The target is TIGR04076 family protein, from Actinomycetes.

Target sequence: MSTDSGSPAMVGPTPRVRVQIDRADAPRCGARVGDYVVIDETGMSTNGKPFCPNALAAVLPCLGTRQMPLPADDWLLRKPYFLCPHVEENVVITLMPEMEGSGTTGAAS

Starting binder sequence: QSKLARLFRFIRKRFKKNKGRLSKKDIKEYLSMFDKLVNSPSTRRSFERLLKRLSKMPPSESSEGMNQLRSFLYYVALNQ

Predicted starting complex, target first:
Amino acid sequence: MSTDSGSPAMVGPTPRVRVQIDRADAPRCGARVGDYVVIDETGMSTNGKPFCPNALAAVLPCLGTRQMPLPADDWLLRKPYFLCPHVEENVVITLMPEMEGSGTTGAAS
Amino acid sequence: QSKLARLFRFIRKRFKKNKGRLSKKDIKEYLSMFDKLVNSPSTRRSFERLLKRLSKMPPSESSEGMNQLRSFLYYVALNQ
Repeated sequence: MSTDSGSPAMVGPTPRVRVQIDRADAPRCGARVGDYVVIDETGMSTNGKPFCPNALAAVLPCLGTRQMPLPADDWLLRKPYFLCPHVEENVVITLMPEMEGSGTTGAAS
Repeated sequence: QSKLARLFRFIRKRFKKNKGRLSKKDIKEYLSMFDKLVNSPSTRRSFERLLKRLSKMPPSESSEGMNQLRSFLYYVALNQ
């Protein structure tokens, strides 16, 4: 029997990512579901709205790793969830590619 | 879930006691403990990669690696 799945394919790099609030039960920092920042090689940008720095801080340790090539079975490719350090607020953040096929073409406009 | 949180705190405590060093013996021990809690080869490979990455980080970056490990174990606990 083969439990050896072999070497998983590498995915990436993924230089453009979105950090987005997925849940915010009792936020102290004004975090709201759907708030996001896009991070790429040139820096960070939002949709013109503020983004909670504590929520961003929860994701920053994984940011560089997420932007580099990863094995296809890596947890960071499976919609990872991050918890704000103030656990009682239940602010949950995701780190996802921004260029998931639709954003790079600008096809709508 | 609470068992994975205890595993994280155990790893963090020993990591601090060992002044930010993580030996190959430590990695084998933590993998063995993880195997008792999670039955997923791909998740295990992710855990092993995180431990190996942490072991190679300079002391000035070790908090980043430990935060990655915390986030990972939280993610695993939510998906149990």

All structures and binding effects described here are computer predictions, and none has been measured.

### Variant 1: R45N/F72R

Both replacements are made in the starting binder. Arg45, on helix 3, forms a salt bridge with the target's Asp73. Phe72, on helix 4, lies against the target's Trp75. The pair is predicted to impair binding severely, and the model finds no reliable placement for the new side chains. Asn45 has no charge to pair with Asp73, and Arg72 puts a charge where an aromatic ring met another, so either change could plausibly contribute.

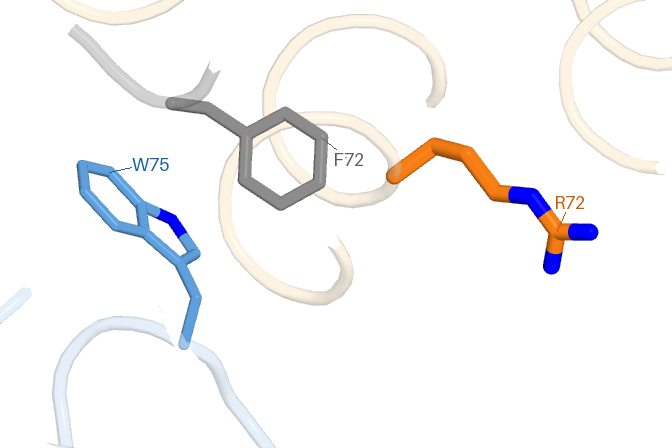
F72R beside the target's Trp75, with the old side chain in gray, the new one in orange and the target in blue. These views use one predicted model apiece and draw its polar contacts as dashes; a bond that most other predictions lack is treated as absent in the text.

### Variant 2: F8Y/Y75W

Phe8, on helix 1, has no steady contact with the target. Tyr75, on helix 4, rests against the target's Trp75 and Pro80. With both replacements, computed binding goes up plainly, and the variant becomes the current lead. Tyr8 still makes no steady contact. The binder's new Trp75 covers the target's Trp75, Arg78, Pro80 and Tyr81, and hydrogen-bonds to the backbone of Arg78 and Lys79. Elsewhere, Asn67 moves from Pro61 to Pro85 and the backbone of Leu83, while Arg49 gives up its salt bridge with Asp73. The larger aromatic surface at position 75 probably helps, though F8Y is not tested apart from it.

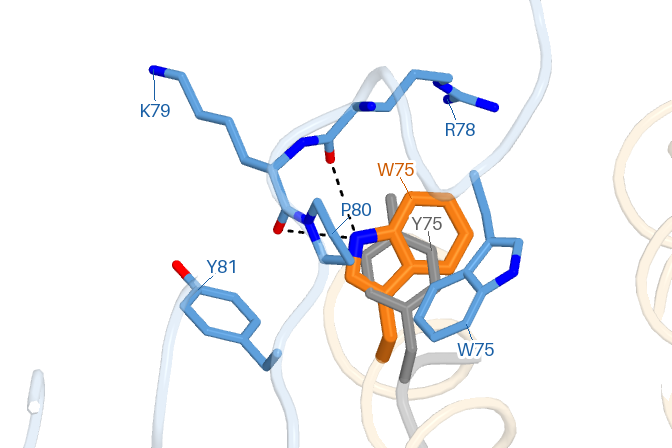
Y75W with the target's Trp75, Arg78, Lys79, Pro80 and Tyr81.

### Variant 3: S71A/F72Y

These neighbors sit on helix 4. In the current lead, Ser71 touches the target's Phe82 and hydrogen-bonds to the backbone of Leu83; Phe72 lies against Trp75. The variant is much less likely to bind, by the model, and its pose cannot be trusted. Alanine cannot make the serine's hydrogen bond, which may matter, but the effect of Tyr72's added hydroxyl is not separated from it.

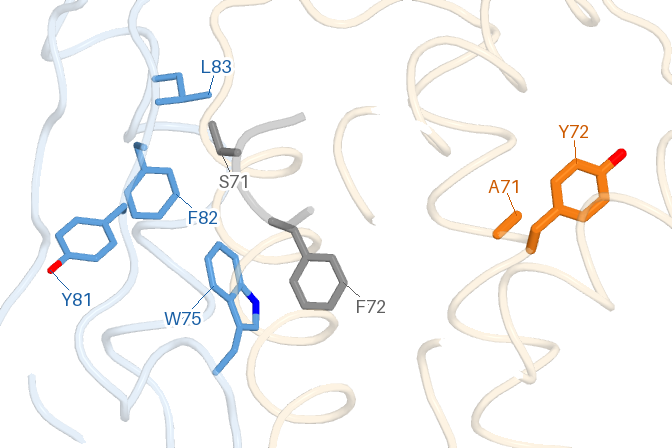
S71A/F72Y with the target's Trp75, Tyr81, Phe82 and Leu83.

### Variant 4: N67F/F72W

Asn67, on helix 4, hydrogen-bonds to the backbone of the target's Leu83 and touches Pro85. Phe72 again faces the target's Trp75. Together the replacements are predicted to be very harmful, with no dependable complex. Phenylalanine's side chain cannot hydrogen-bond as asparagine's does, a likely cost at position 67. Whether the larger Trp72 adds to the harm is unresolved.

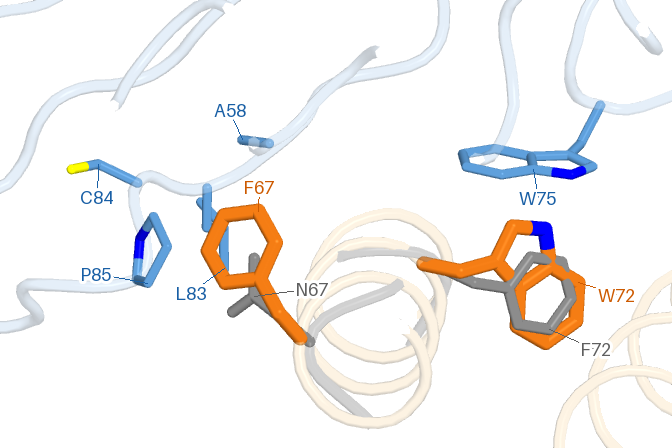
N67F/F72W with the target's Ala58, Trp75, Leu83, Cys84 and Pro85.

### Variant 5: S42H/R70F

Ser42, on helix 3, touches the target's Asp73. Arg70, on helix 4, lies along Leu83 and hydrogen-bonds to the backbone of Cys84. Computed binding goes down sharply, and neither new side chain has a credible position. Phe70 cannot replace the arginine's hydrogen bond, which may be part of the problem; the bulkier His42 may be another.

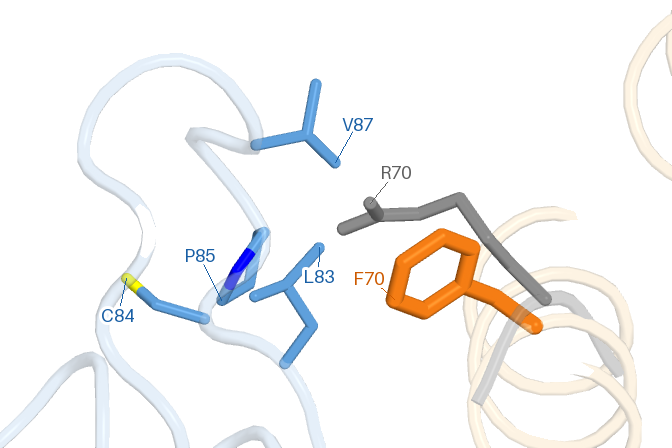
R70F with the target's Leu83, Cys84, Pro85 and Val87.

### Variant 6: N67Y/S71F

Both positions are on helix 4 and both side chains hydrogen-bond to the backbone of the target's Leu83. Asn67 also touches Pro85, and Ser71 touches Phe82. This double replacement is predicted to impair binding by a wide margin, again without a convincing pose. Two small polar side chains become large aromatic ones, so crowding is a reasonable suspicion.

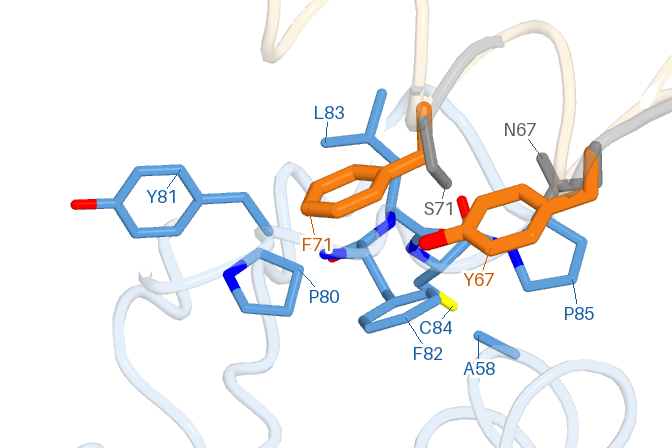
N67Y/S71F with the target's Ala58, Pro80, Tyr81, Phe82, Leu83, Cys84 and Pro85.

### Variant 7: E61S/R70I

Glu61 sits in a loop, without steady target contact. Arg70 is the helix 4 residue that touches Leu83 and hydrogen-bonds to the backbone of Cys84. By the model, the variant is far less likely to bind, and the interface is not resolved. Isoleucine keeps a greasy surface but has no side-chain hydrogen bond to offer, so R70I is the likelier source of harm, although E61S is never tried alone.

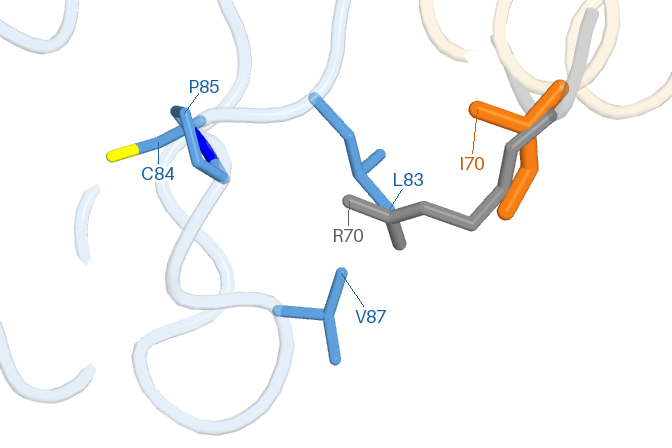
R70I with the target's Leu83, Cys84, Pro85 and Val87.

### Variant 8: R45K/S71Y

Arg45 holds its salt bridge with the target's Asp73 from helix 3, while Ser71 meets Phe82 and the backbone of Leu83 from helix 4. The predicted effect is strongly harmful, and no trustworthy contacts remain to compare. Lysine preserves the positive charge, so lost charge cannot be the explanation here. The much larger Tyr71 may be too bulky for its site, but the pairing leaves this open.

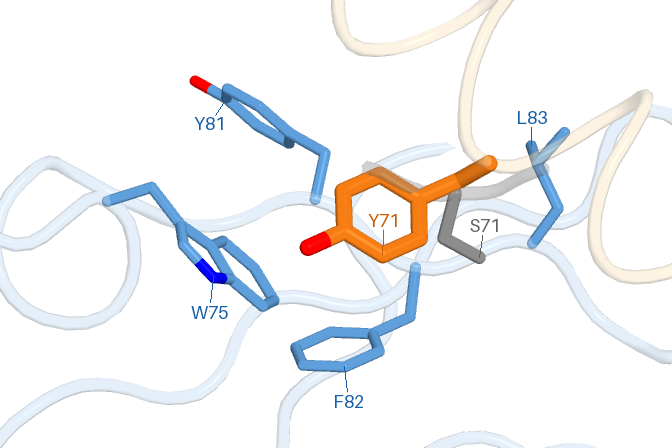
S71Y with the target's Trp75, Tyr81, Phe82 and Leu83.

### Variant 9: R70I/W75N

Arg70 is replaced by isoleucine again, this time alongside the binder's Trp75, which covers the target's Trp75, Arg78, Pro80 and Tyr81 and hydrogen-bonds to the backbone of Arg78 and Lys79. Computed binding goes down, clearly but less drastically than in most of the variants so far. The pose shifts: Ile70 has no steady contact, and Asn75 keeps only Trp75, Pro80 and Tyr81, with one hydrogen bond to the backbone of Tyr81. Asn67 leaves Leu83 and Pro85 for Pro61, while Arg49 regains Asp73. Asparagine's smaller, non-aromatic side chain probably anchors this site less well.

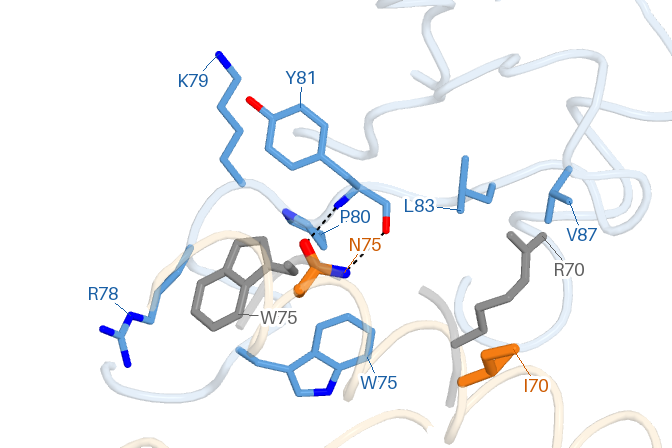
R70I/W75N with the target's Trp75, Arg78, Lys79, Pro80, Tyr81, Leu83 and Val87.

### Variant 10: R45V/R49Y

Two helix 3 arginines are replaced. Arg45 forms a salt bridge with the target's Asp73, and Arg49 forms one with Asp74. The variant is predicted to bind far worse, and the modelled complex is unreliable. Neither valine nor tyrosine carries a positive charge, so the loss of both pairings with the acidic patch is the natural inference.

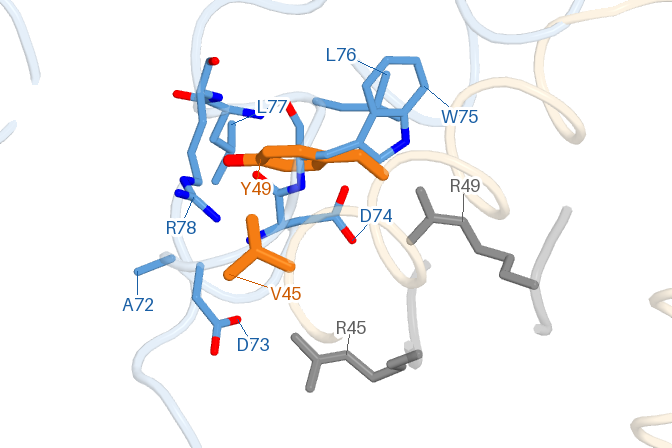
R45V/R49Y with the target's Ala72, Asp73, Asp74, Trp75, Leu76, Leu77 and Arg78.

### Variant 11: S42T/F72L

Ser42 touches the target's Asp73 from helix 3, and Phe72 meets Trp75 from helix 4. These apparently mild replacements are nonetheless predicted to be highly harmful, with no settled pose. Threonine keeps the hydroxyl group, whereas leucine lacks an aromatic ring to set against Trp75. That may count against F72L, but the two effects cannot be divided.

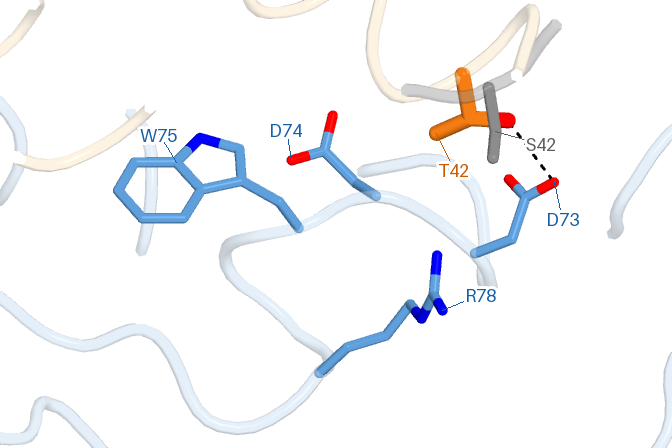
S42T with the target's Asp73, Asp74, Trp75 and Arg78.

### Variant 12: S42D/W75Y

Ser42 again sits beside the target's Asp73. The binder's Trp75 returns to the tyrosine of the starting design, giving up a side chain that reaches Trp75, Arg78, Pro80 and Tyr81 and the backbone of Arg78 and Lys79. Computed binding falls steeply, and the contacts cannot be read with confidence. Since the starting design has a modelled interface with Tyr75, the negative Asp42 facing another negative charge is a plausible extra burden.

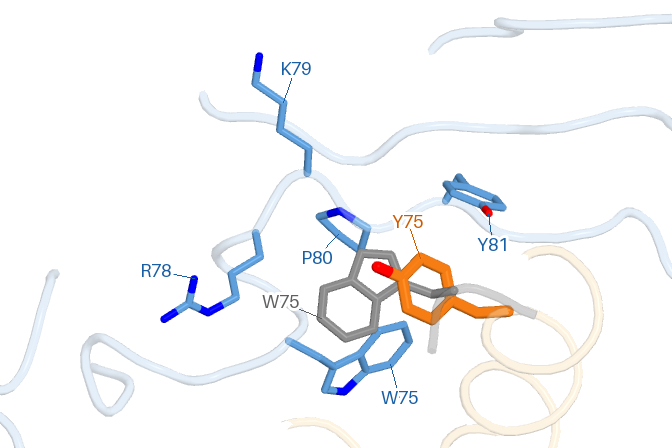
W75Y with the target's Trp75, Arg78, Lys79, Pro80 and Tyr81.

### Variant 13: L50A/S71M

Leu50, on helix 3, only grazes the target's Trp75. Ser71 touches Phe82 and hydrogen-bonds to the backbone of Leu83. The model rates this variant much less likely to bind and gives no firm placement. Methionine is larger than serine and cannot offer the same hydroxyl, which may explain some of the loss; the smaller Ala50 remains a possible contributor.

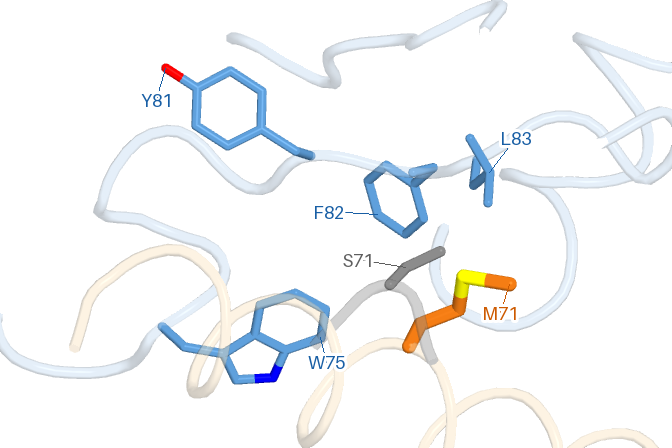
S71M with the target's Trp75, Tyr81, Phe82 and Leu83.

### Variant 14: K52E/Q68A

Lys52, on helix 3, makes no steady target contact. Gln68, on helix 4, lies against the target's Pro61, Cys62 and Phe82 and hydrogen-bonds to the backbone of Ala58. Together the replacements are predicted to improve binding greatly, and this variant becomes the current lead. Glu52 still has no steady contact, and Ala68 merely skims Pro61 and Cys62. On helix 3, however, Ser46 hydrogen-bonds to the backbone of Trp75, Arg49 reaches Pro71 and Arg53 reaches Thr65. The smaller Ala68 may let the helices settle closer, but the contacts do not prove this or assign the credit.

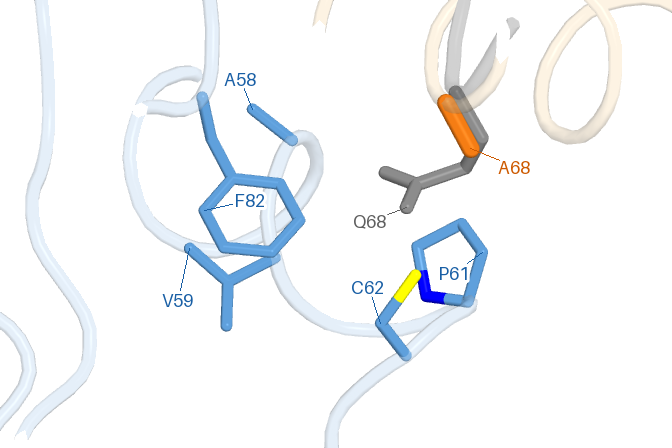
Q68A with the target's Ala58, Val59, Pro61, Cys62 and Phe82.

### Variant 15: R53Q/A68E

Arg53, on helix 3, rests against the target's Thr65, and Ala68 lightly meets Pro61 and Cys62. This variant is predicted to be far less favorable than the current lead. Gln53 has only a faint contact with Thr65. Glu68 does touch Cys62, and Leu50 and Glu64 gain contacts with Trp75 and Pro61, but Arg49 leaves Pro71. More contacts at position 68 evidently do not ensure better computed binding; the shorter Gln53 may fill its site less well.

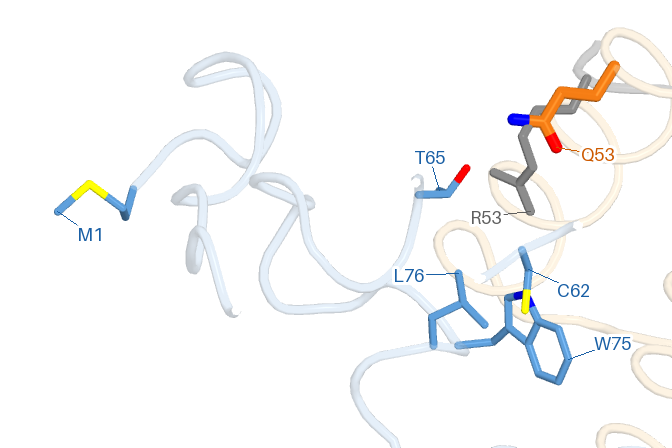
R53Q with the target's Met1, Cys62, Thr65, Trp75 and Leu76.

### Variant 16: R49Y/E64A

Arg49 now touches the target's Pro71 and forms salt bridges with both Asp73 and Asp74. Glu64, on helix 4, barely reaches Pro61. Predicted binding drops heavily. Tyr49 turns to Thr65, with contact and a hydrogen bond, while Ala64 keeps the same faint touch as before. Ser46, Arg53 and Tyr74 each lose a contact. The missing positive charge at position 49 is the most likely reason, since tyrosine cannot form those salt bridges.

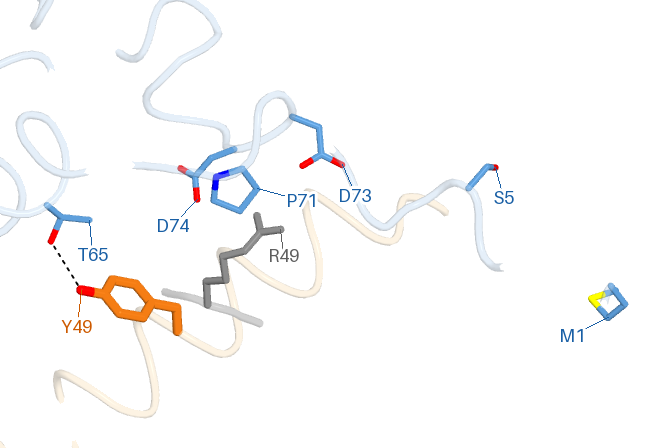
R49Y with the target's Met1, Ser5, Thr65, Pro71, Asp73 and Asp74.

### Variant 17: N67F/F72W

This pair, tried earlier, is now placed in the improved lead. Asn67 still holds the backbone of the target's Leu83 and touches Pro85, and Phe72 still faces Trp75. The replacements are again predicted to be severely harmful, without a usable pose. The changed background does not rescue them, consistent with a need for a polar side chain at position 67, though Trp72 is still not tested alone.

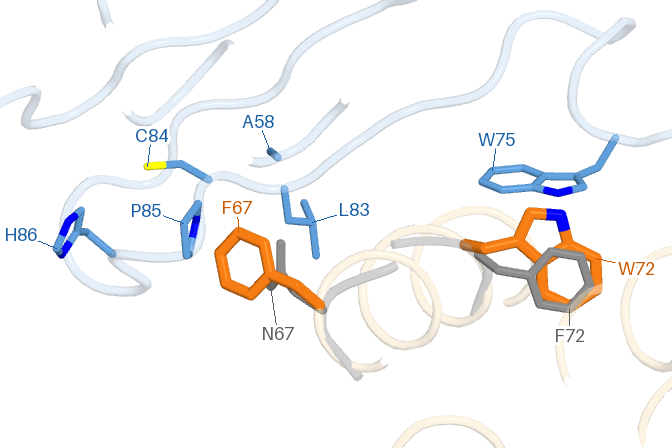
N67F/F72W with the target's Ala58, Trp75, Leu83, Cys84, Pro85 and His86.

### Variant 18: R53T/S71I

Arg53 touches the target's Thr65, and Ser71 keeps its contact with Phe82 and its hydrogen bond to the backbone of Leu83. By the model, binding becomes much less likely, and the interface is left undefined. Isoleucine has no polar group for Leu83's backbone, a probable handicap. Thr53 is also much shorter than arginine, so blame may be shared.

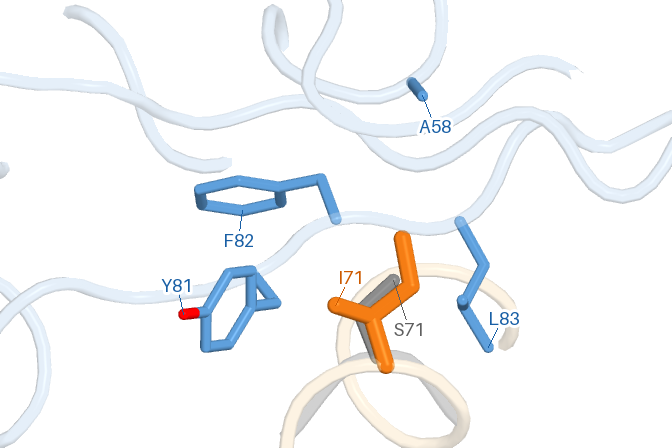
S71I with the target's Ala58, Tyr81, Phe82 and Leu83.

### Variant 19: R45A/R49M

The two helix 3 arginines are replaced together once more: Arg45 pairs with the target's Asp73, and Arg49 with Asp73 and Asp74 while touching Pro71. Computed binding goes down by a large margin. Ala45 has no steady contact, and Met49 moves to Thr65. Ser42 and Ser46 now hydrogen-bond to Asp73 and Asp74, but Ser46 gives up Trp75. Those serine contacts apparently do not make up for two lost positive charges.

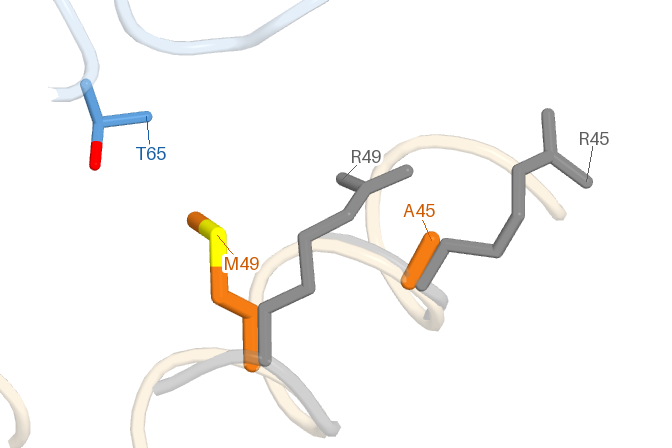
R45A/R49M with the target's Thr65.

### Final design

The best design overall is the lead from K52E/Q68A, which also carries F8Y/Y75W. It is predicted to bind far better than the starting binder.

Final binder sequence: QSKLARLYRFIRKRFKKNKGRLSKKDIKEYLSMFDKLVNSPSTRRSFERLLERLSKMPPSESSEGMNALRSFLYWVALNQ

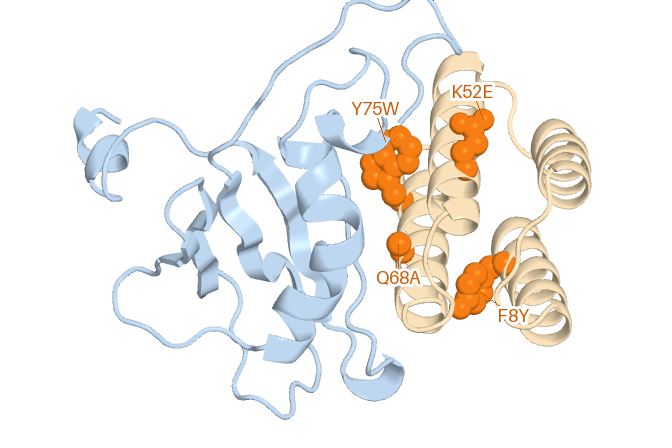
The whole final complex, with the target in pale blue, the binder in pale orange and the side chains that differ from the start as orange spheres.

### What this target wants from a binder

The predictions favor positive charge on helix 3 facing the target's Asp73 and Asp74. Arg45 and Arg49 fill this role, and every variant that removes either charge fares worse. Lysine at 45 also appears in a failed pair, so charge alone may not suffice. Small Ser42 suits the space near Asp73; histidine, threonine and aspartate all occur in losing pairs. Arg53 beside Thr65 also seems worth keeping.

On helix 4, the model favors polar side chains that reach the target's backbone: Asn67 and Ser71 at Leu83, and Arg70 at Cys84. Large or greasy replacements there accompany losses throughout, and even small alanine at 71 does. Phe72 is best left alone, as arginine, tyrosine, tryptophan and leucine all appear in failed pairs. At position 75, a broad aromatic side chain is favored, with tryptophan in the best design. Alanine at 68 belongs to the strongest pair, whereas glutamate there comes with a loss.

Because the replacements always come in pairs, these are leanings at single positions, not proofs. The safest course the predictions suggest is to keep the arginines and small polar contacts, and to avoid adding bulk or negative charge beside them.